# Antibody Fv designs against a MerR-type HTH domain protein

The binder covers the N-terminal strand and neighboring helices of an HTH merR-type domain-containing protein from Eubacteriales. The heavy chain (HC) runs CDR-H3 along that strand and over adjacent nonpolar side chains, while the light chain (LC) faces a helix rich in basic residues.

Target sequence: MKYIPYHDMKEFYTIPELCRLFEMDKPELRQYADKYAVGPVEDQFGNWGFLKSDVRKLHNAIYKEQRGYQPKSSSSFQQDPWA

Starting design: VH: EVQLVESGGGLVQPGGSLRLSCAASGFTLSDHSMNWVRQAPGKGLEWVGEIKSESHGDTTHYAESVKGRFTISRDDSKNSLYLQMNSLKTEDTAVYYCARLEIGIPSPGSKEYFTDPWGQGTTVTVSS VL: DIVMTQTPLSLSVTPGQPASISCKSSQSLKDSLGFNLLNWVLQKPGQSPQRLIYEADILLSGVPDRFSGSGSGTDFTLKISRVEAEDVGVYYCMQSLNLRTFGQGTKLEIK

Predicted structure:
């Protein structure tokens, strides 16, 4: 999926769903989420994911970074099974 | 290639009617909210109205200046947007643009970053 | 209705110098999720309009990095760090919180 209008967004995206939306694997998504302090939350069914507002915040931050803004990165991810 | 092309402009007398068309290519109109924007000669941009995506029931909204006189519709088989203008006034004289003006989430790293297609415009002149 | 007010209405800038345009709304433009639904649109002479910025500070694709947006709530600013000849045109702010409303426009000229 390359484009979703805001009014068509779900209220919650599981980690696998957001990986598909952003075309990223879990380690890469976690790196961005940690970098921008947007952590996953648990839904009422026990699934970990992101609320719509956090998905928009994360997307906007990643988009700004990829446009040639060079954020100072001082962190590295350790292996963590976001399973 | 994403494109919008307006047509149907012309000269019309006050009180008359005119229908504008906007043909889309490179994307499916019914997946998006679509807008009409106009610009009177020597003046600024004025939003005219919108039609929502099919997933939102094709709901329409209009600026107060045109409400009750203008109707927006979409024909999915032709991938085309329409503006029916009735009871035209001299104040409706303008270049009319169709535009997507929708905000959403493109995939990060996608070559299809958010873009905002606008047509080239079609001129409506309302004069005696 | 949300009223959008731009200042100045006209701006003349020497090439290479910065430019700044202010936009004020009669109501807060924050949506229920806290995002500012303020856009900047440029119309170059003889061309169709094009959106430069959405959500106050996010540049659309193909927009040069010398453009930037800032602000929140009711007060917003568009800046051009170094004006170039191709930047001439009329700049509009546009709210998209409740339908859409344009400001009056700011005409940017060289010299």

All structures and binding effects described here are predicted rather than measured. Numbering is sequential along each chain. Binder residues are marked HC or LC, and the residues they contact belong to the target. Each design modifies the running best, initially the starting design.

Design 1. Leucine in place of LC Asp31, with glutamine in place of LC Leu33, is predicted to destabilize the complex. The aspartate's salt bridge to target Arg56 disappears, and leucine finds no lasting partner. Glutamine keeps target Ser53 but trades packing against Lys52 for a backbone hydrogen bond to Lys57. The lost charge pair is a plausible cause, though neither mutation is isolated.

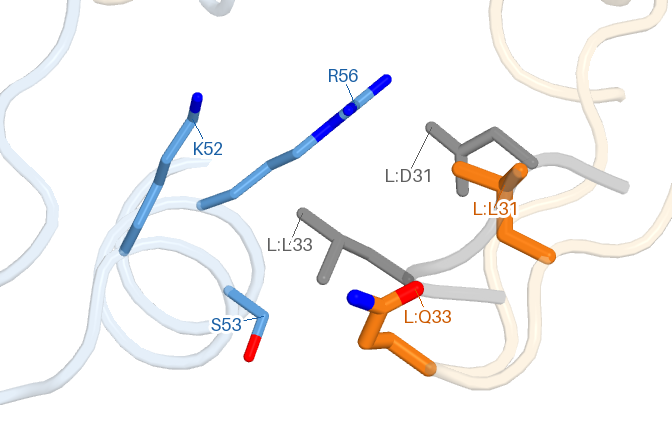
Leucine in place of LC Asp31 and glutamine in place of LC Leu33 (old side chains gray, new orange), with target Lys52, Ser53 and Arg56 (blue). Each close-up shows one of several predicted models, with close polar atoms joined by dashes; the text follows the consensus of the predictions, so the two can differ.

Design 2. With tyrosine in place of both HC Ser107 and LC Leu60, the antibody is less likely to bind, by the model. The serine hydrogen-bonds to the target backbone at Lys2, Leu21 and Phe22, and the leucine's backbone bonds to Arg67. The mutant cannot be placed reliably, so its contacts are unknown.

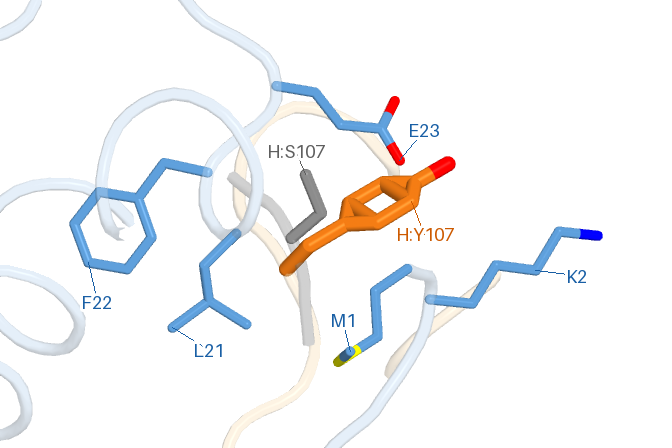
Tyrosine in place of HC Ser107, with target Lys2, Leu21 and Phe22.

Design 3. Glycine in place of HC His56 and proline in place of HC Phe114 leave predicted stability about the same, and neither is kept. Glycine gives up hydrogen bonds to target His7 and Asp8, while proline preserves packing against Tyr3. Those bonds may matter little, or new CDR-H3 contacts with target Leu21 and Glu23 may compensate.

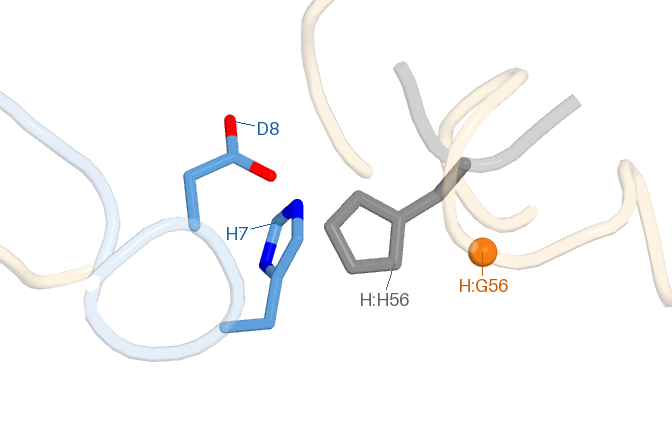
Glycine in place of HC His56, with target His7 and Asp8.

Design 4. Tyrosine in place of HC Gly104 makes binding less likely, by the model. The glycine backbone hydrogen-bonds to target Tyr3, and no trustworthy arrangement emerges for the mutant. A large ring may not fit where the loop follows the target strand so closely.

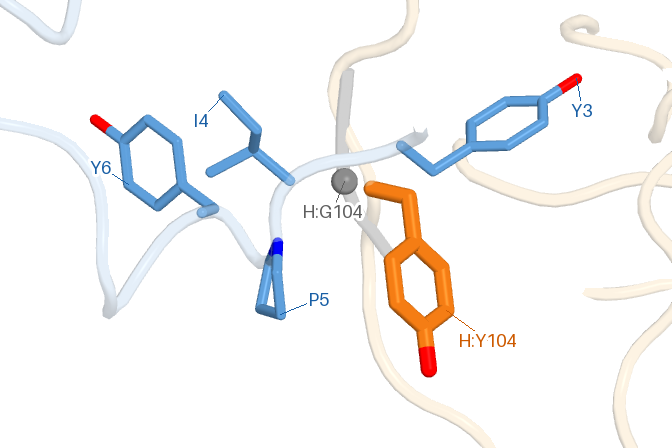
Tyrosine in place of HC Gly104, with target Tyr3 through Tyr6.

Design 5. Methionine in place of HC Glu102 and isoleucine in place of HC Pro106 are together predicted to stabilize the complex. Methionine rests against target Tyr3, replacing glutamate's backbone bond to that residue and its contact with Pro5. Isoleucine retains proline's backbone bond to target His59 but not its Tyr3 packing. Nearby, HC Glu112 gains a salt bridge to target Lys2. Both mutations enter the running best, with their separate contributions unresolved here.

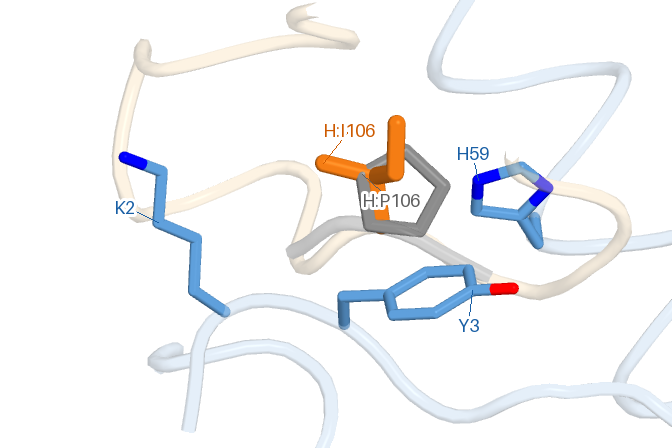
Isoleucine in place of HC Pro106, with target Lys2, Tyr3 and His59.

Design 6. Predicted stability hardly changes with tyrosine in place of LC Leu37. Leucine only grazes target Tyr6 and Arg56, whereas tyrosine packs against the former and hydrogen-bonds to the latter. The added contacts bring no evident benefit, and leucine stays.

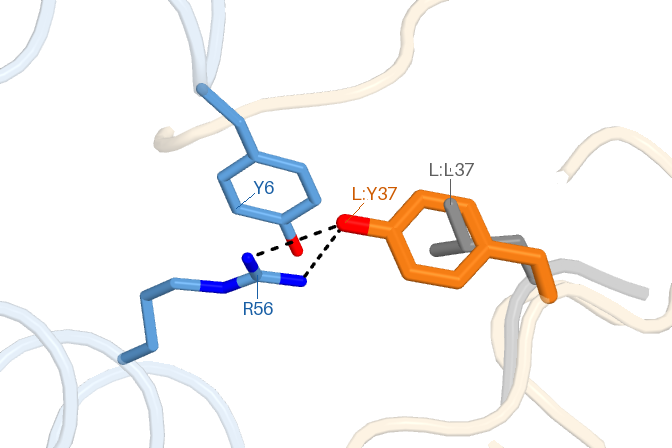
Tyrosine in place of LC Leu37, with target Tyr6 and Arg56.

Design 7. Leucine in place of HC Ile106, with isoleucine in place of LC Leu60, leaves binding about as likely, by the model. The HC backbone bond to target His59 persists, and the LC residue remains at the fringe of Tyr63 and Arg67. Both sites seem to tolerate an isomer, but neither swap is kept.

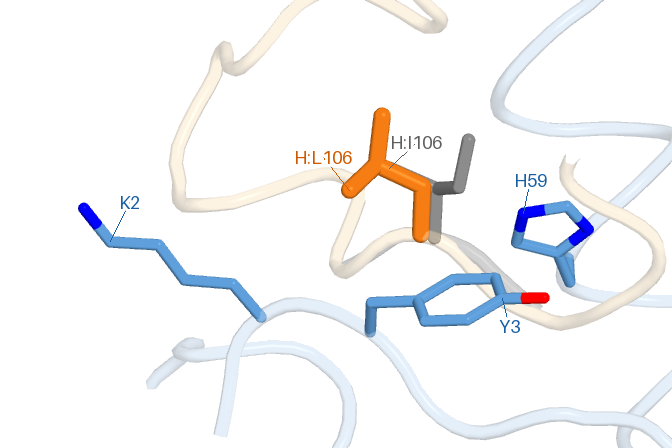
Leucine in place of HC Ile106, with target Lys2, Tyr3 and His59.

Design 8. Tyrosine in place of HC His56 and glutamate in place of HC Met102 are predicted to destabilize the complex. Tyrosine still touches target His7 but lacks histidine's hydrogen bonds to His7 and Asp8. Glutamate hydrogen-bonds to target Tyr3 and contacts Pro5, where methionine lay against Tyr3. Either mutation could be responsible.

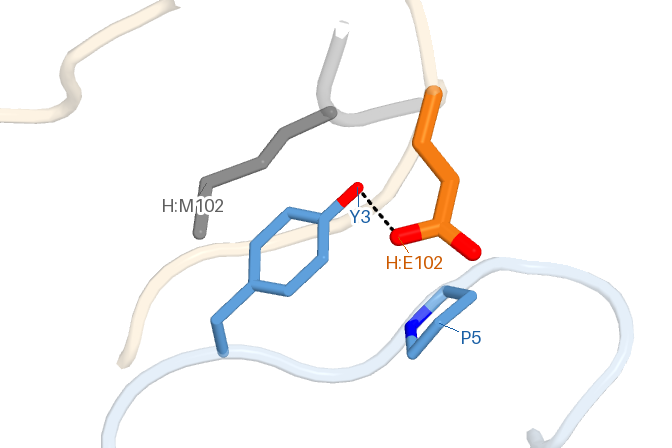
Glutamate in place of HC Met102, with target Tyr3 and Pro5.

Design 9. Restoring proline in place of HC Ile106 is predicted to destabilize the complex greatly. Proline keeps the backbone bond to target His59 and even adds packing against Tyr3, but other CDR-H3 residues lose contacts with Met1, Lys2 and Gln66. This single reversal supports a role for isoleucine in design 5, perhaps because proline's ring restricts the loop's shape.

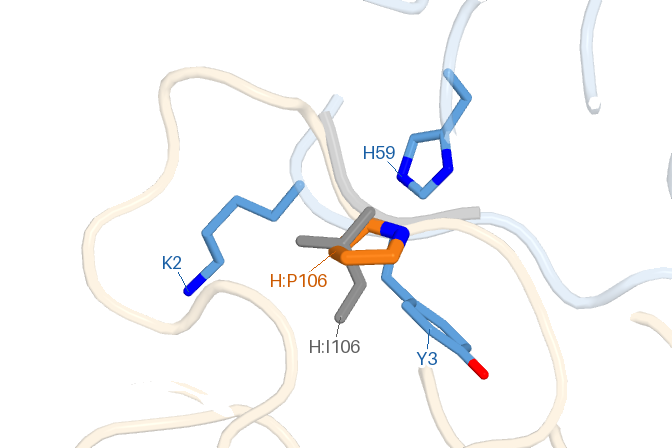
Proline in place of HC Ile106, with target Lys2, Tyr3 and His59.

Design 10. The antibody with asparagine in place of HC Pro108 is less likely to bind, by the model. Proline nestles among target Phe22, Met24, His59 and Ile62, and its backbone bonds to Gln66. Asparagine merely brushes Met1, Leu21 and Glu23. A polar amide probably suits this largely nonpolar patch poorly.

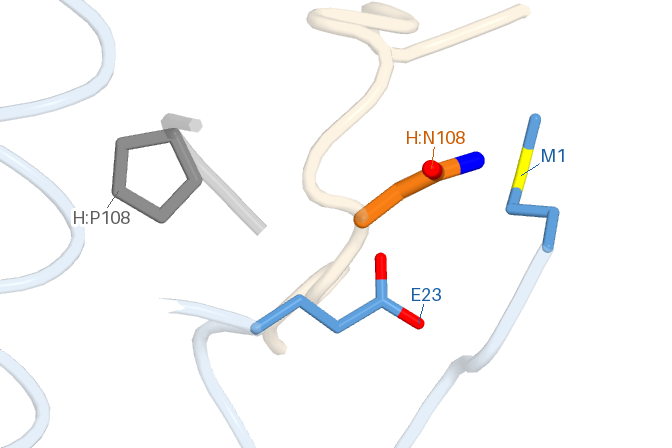
Asparagine in place of HC Pro108, with the old binder overlaid on the new pose beside target Met1 and Glu23.

Design 11. Leucine in place of HC Ser107 is predicted to destabilize the complex. Backbone pairing with target Lys2 survives, and leucine packs against Lys2, Ile4 and Leu21, but the hydrogen bonds to the Met1 and Leu21 backbones vanish. The new packing apparently cannot replace the hydroxyl.

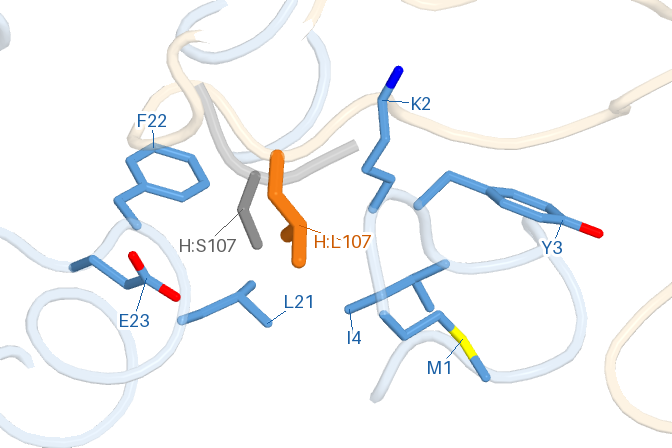
Leucine in place of HC Ser107, with target Met1, Lys2, Ile4 and Leu21.

Design 12. Lysine in place of HC Tyr113 has little predicted effect on stability and is not kept. Tyrosine leans on target Tyr63, while lysine makes no persistent contact, suggesting that this aromatic pairing contributes little.

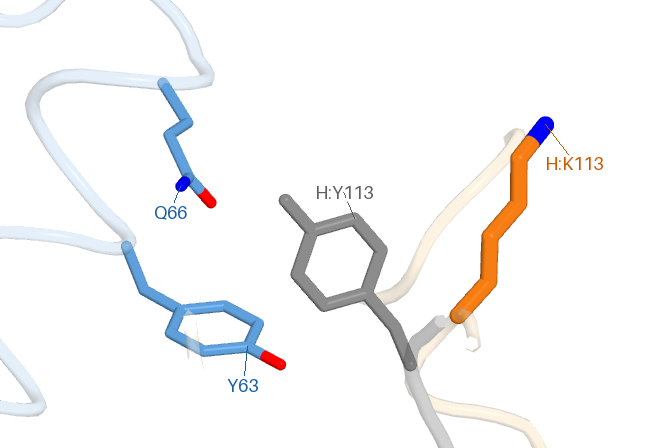
Lysine in place of HC Tyr113, with target Tyr63 and Gln66.

Design 13. With glutamate in place of HC Met102 and isoleucine in place of HC Ser107, the model finds binding less likely. Glutamate keeps contact with target Tyr3, adding a backbone bond to it and packing against Pro5. Isoleucine touches Lys2, Leu21 and Phe22 but loses serine's bonds to the Met1 and Leu21 backbones. That loss echoes design 11, although glutamate may share the blame.

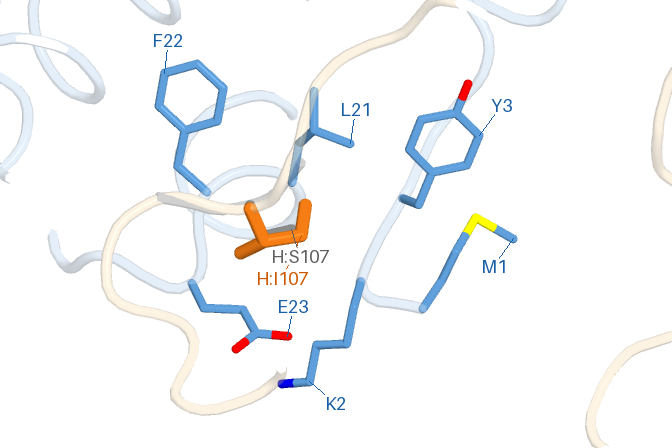
Isoleucine in place of HC Ser107, with target Met1, Lys2, Leu21 and Phe22.

Design 14. Asparagine in place of HC Gly109 is predicted to destabilize the complex. Glycine pairs backbone to backbone with target Phe22, whereas asparagine hydrogen-bonds to Glu23 and Glu28 and touches Met24. HC Ser107 also exchanges its bonds to target Met1 and Leu21 for bonds to Phe22 and Glu23, suggesting that the added side chain shifts the loop unfavorably.

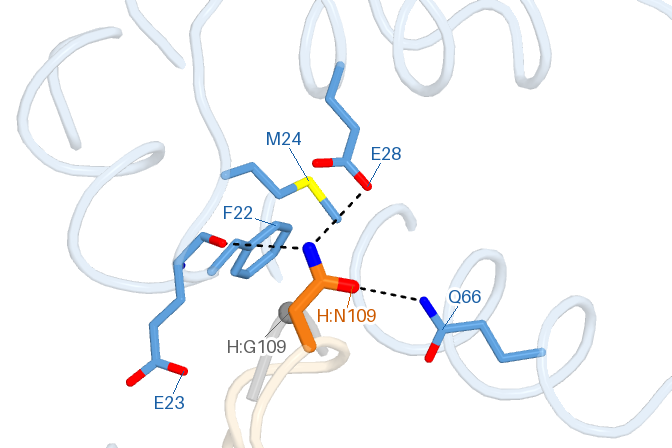
Asparagine in place of HC Gly109, with target Phe22, Glu23, Met24 and Glu28.

Design 15. Tyrosine in place of LC Leu33 makes the antibody more likely to bind, by the model, and joins the running best. It preserves packing against target Lys52 and Ser53 and adds a hydrogen bond to Glu11. The ring plausibly covers the same surface as leucine while extending a hydroxyl to the carboxylate.

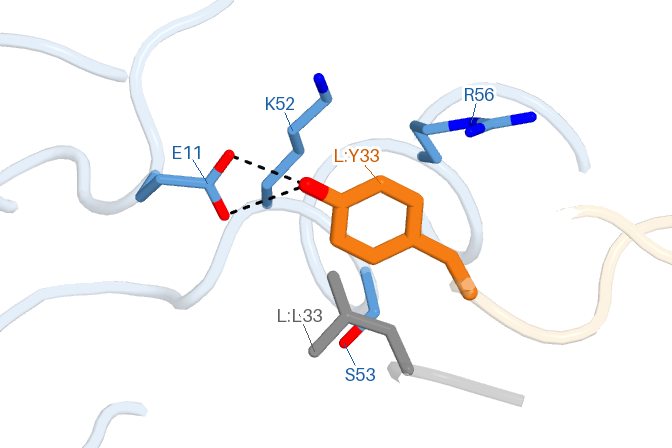
Tyrosine in place of LC Leu33, with target Glu11, Lys52 and Ser53.

Design 16. Tyrosine in place of HC Ser107, this time alone, is predicted to destabilize the complex severely. Like leucine, it keeps backbone pairing with target Lys2 and packs against Lys2, Ile4 and Leu21, forfeiting the bonds to Met1 and Leu21. HC Ile105 and HC Pro108 also lose some packing, so the ring's bulk may displace its neighbors.

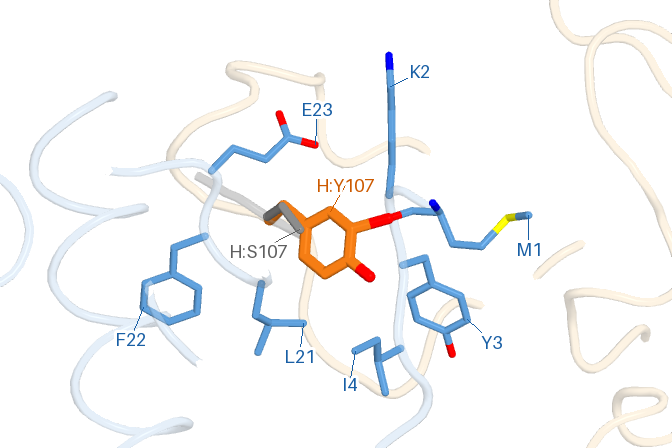
Tyrosine in place of HC Ser107, with target Met1, Lys2, Ile4 and Leu21.

Design 15 is the best overall, carrying methionine in place of HC Glu102, isoleucine in place of HC Pro106 and tyrosine in place of LC Leu33. By the model it is far more likely to bind than the starting design, though confidence in its interface is moderate.

Final design: VH: EVQLVESGGGLVQPGGSLRLSCAASGFTLSDHSMNWVRQAPGKGLEWVGEIKSESHGDTTHYAESVKGRFTISRDDSKNSLYLQMNSLKTEDTAVYYCARLMIGIISPGSKEYFTDPWGQGTTVTVSS VL: DIVMTQTPLSLSVTPGQPASISCKSSQSLKDSYGFNLLNWVLQKPGQSPQRLIYEADILLSGVPDRFSGSGSGTDFTLKISRVEAEDVGVYYCMQSLNLRTFGQGTKLEIK

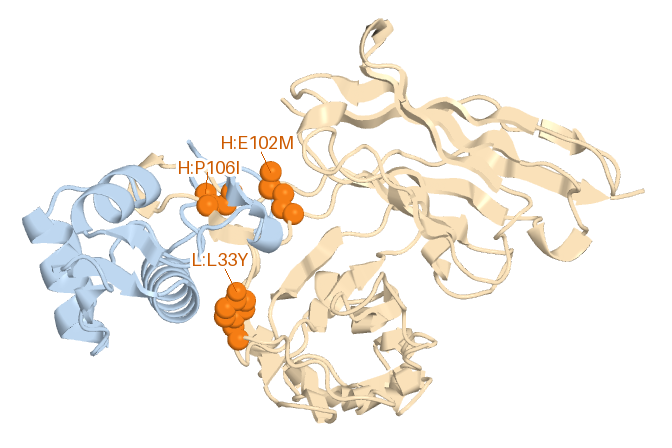
The final complex, with the target pale blue, the binder pale orange and the mutated side chains as orange spheres.

The predictions favor a CDR-H3 that pairs with the target backbone through HC Ile103, Ile105, Ser107 and Gly109, with HC Ile105 and Pro108 supplying nonpolar packing. They prefer a small hydroxyl at HC 107, glycine at HC 104 and 109, and isoleucine or leucine at HC 106. Methionine at HC 102 is compatible, but its own benefit is unproven. On the LC, they favor tyrosine at 33 and retaining the acidic Asp31, Glu55 and Asp57 opposite target Arg56 and Lys64, although no design tests those charges individually. They argue against proline at HC 106, a polar amide at HC 108 and added bulk at HC 104, 107 or 109, even where the larger side chain makes new contacts.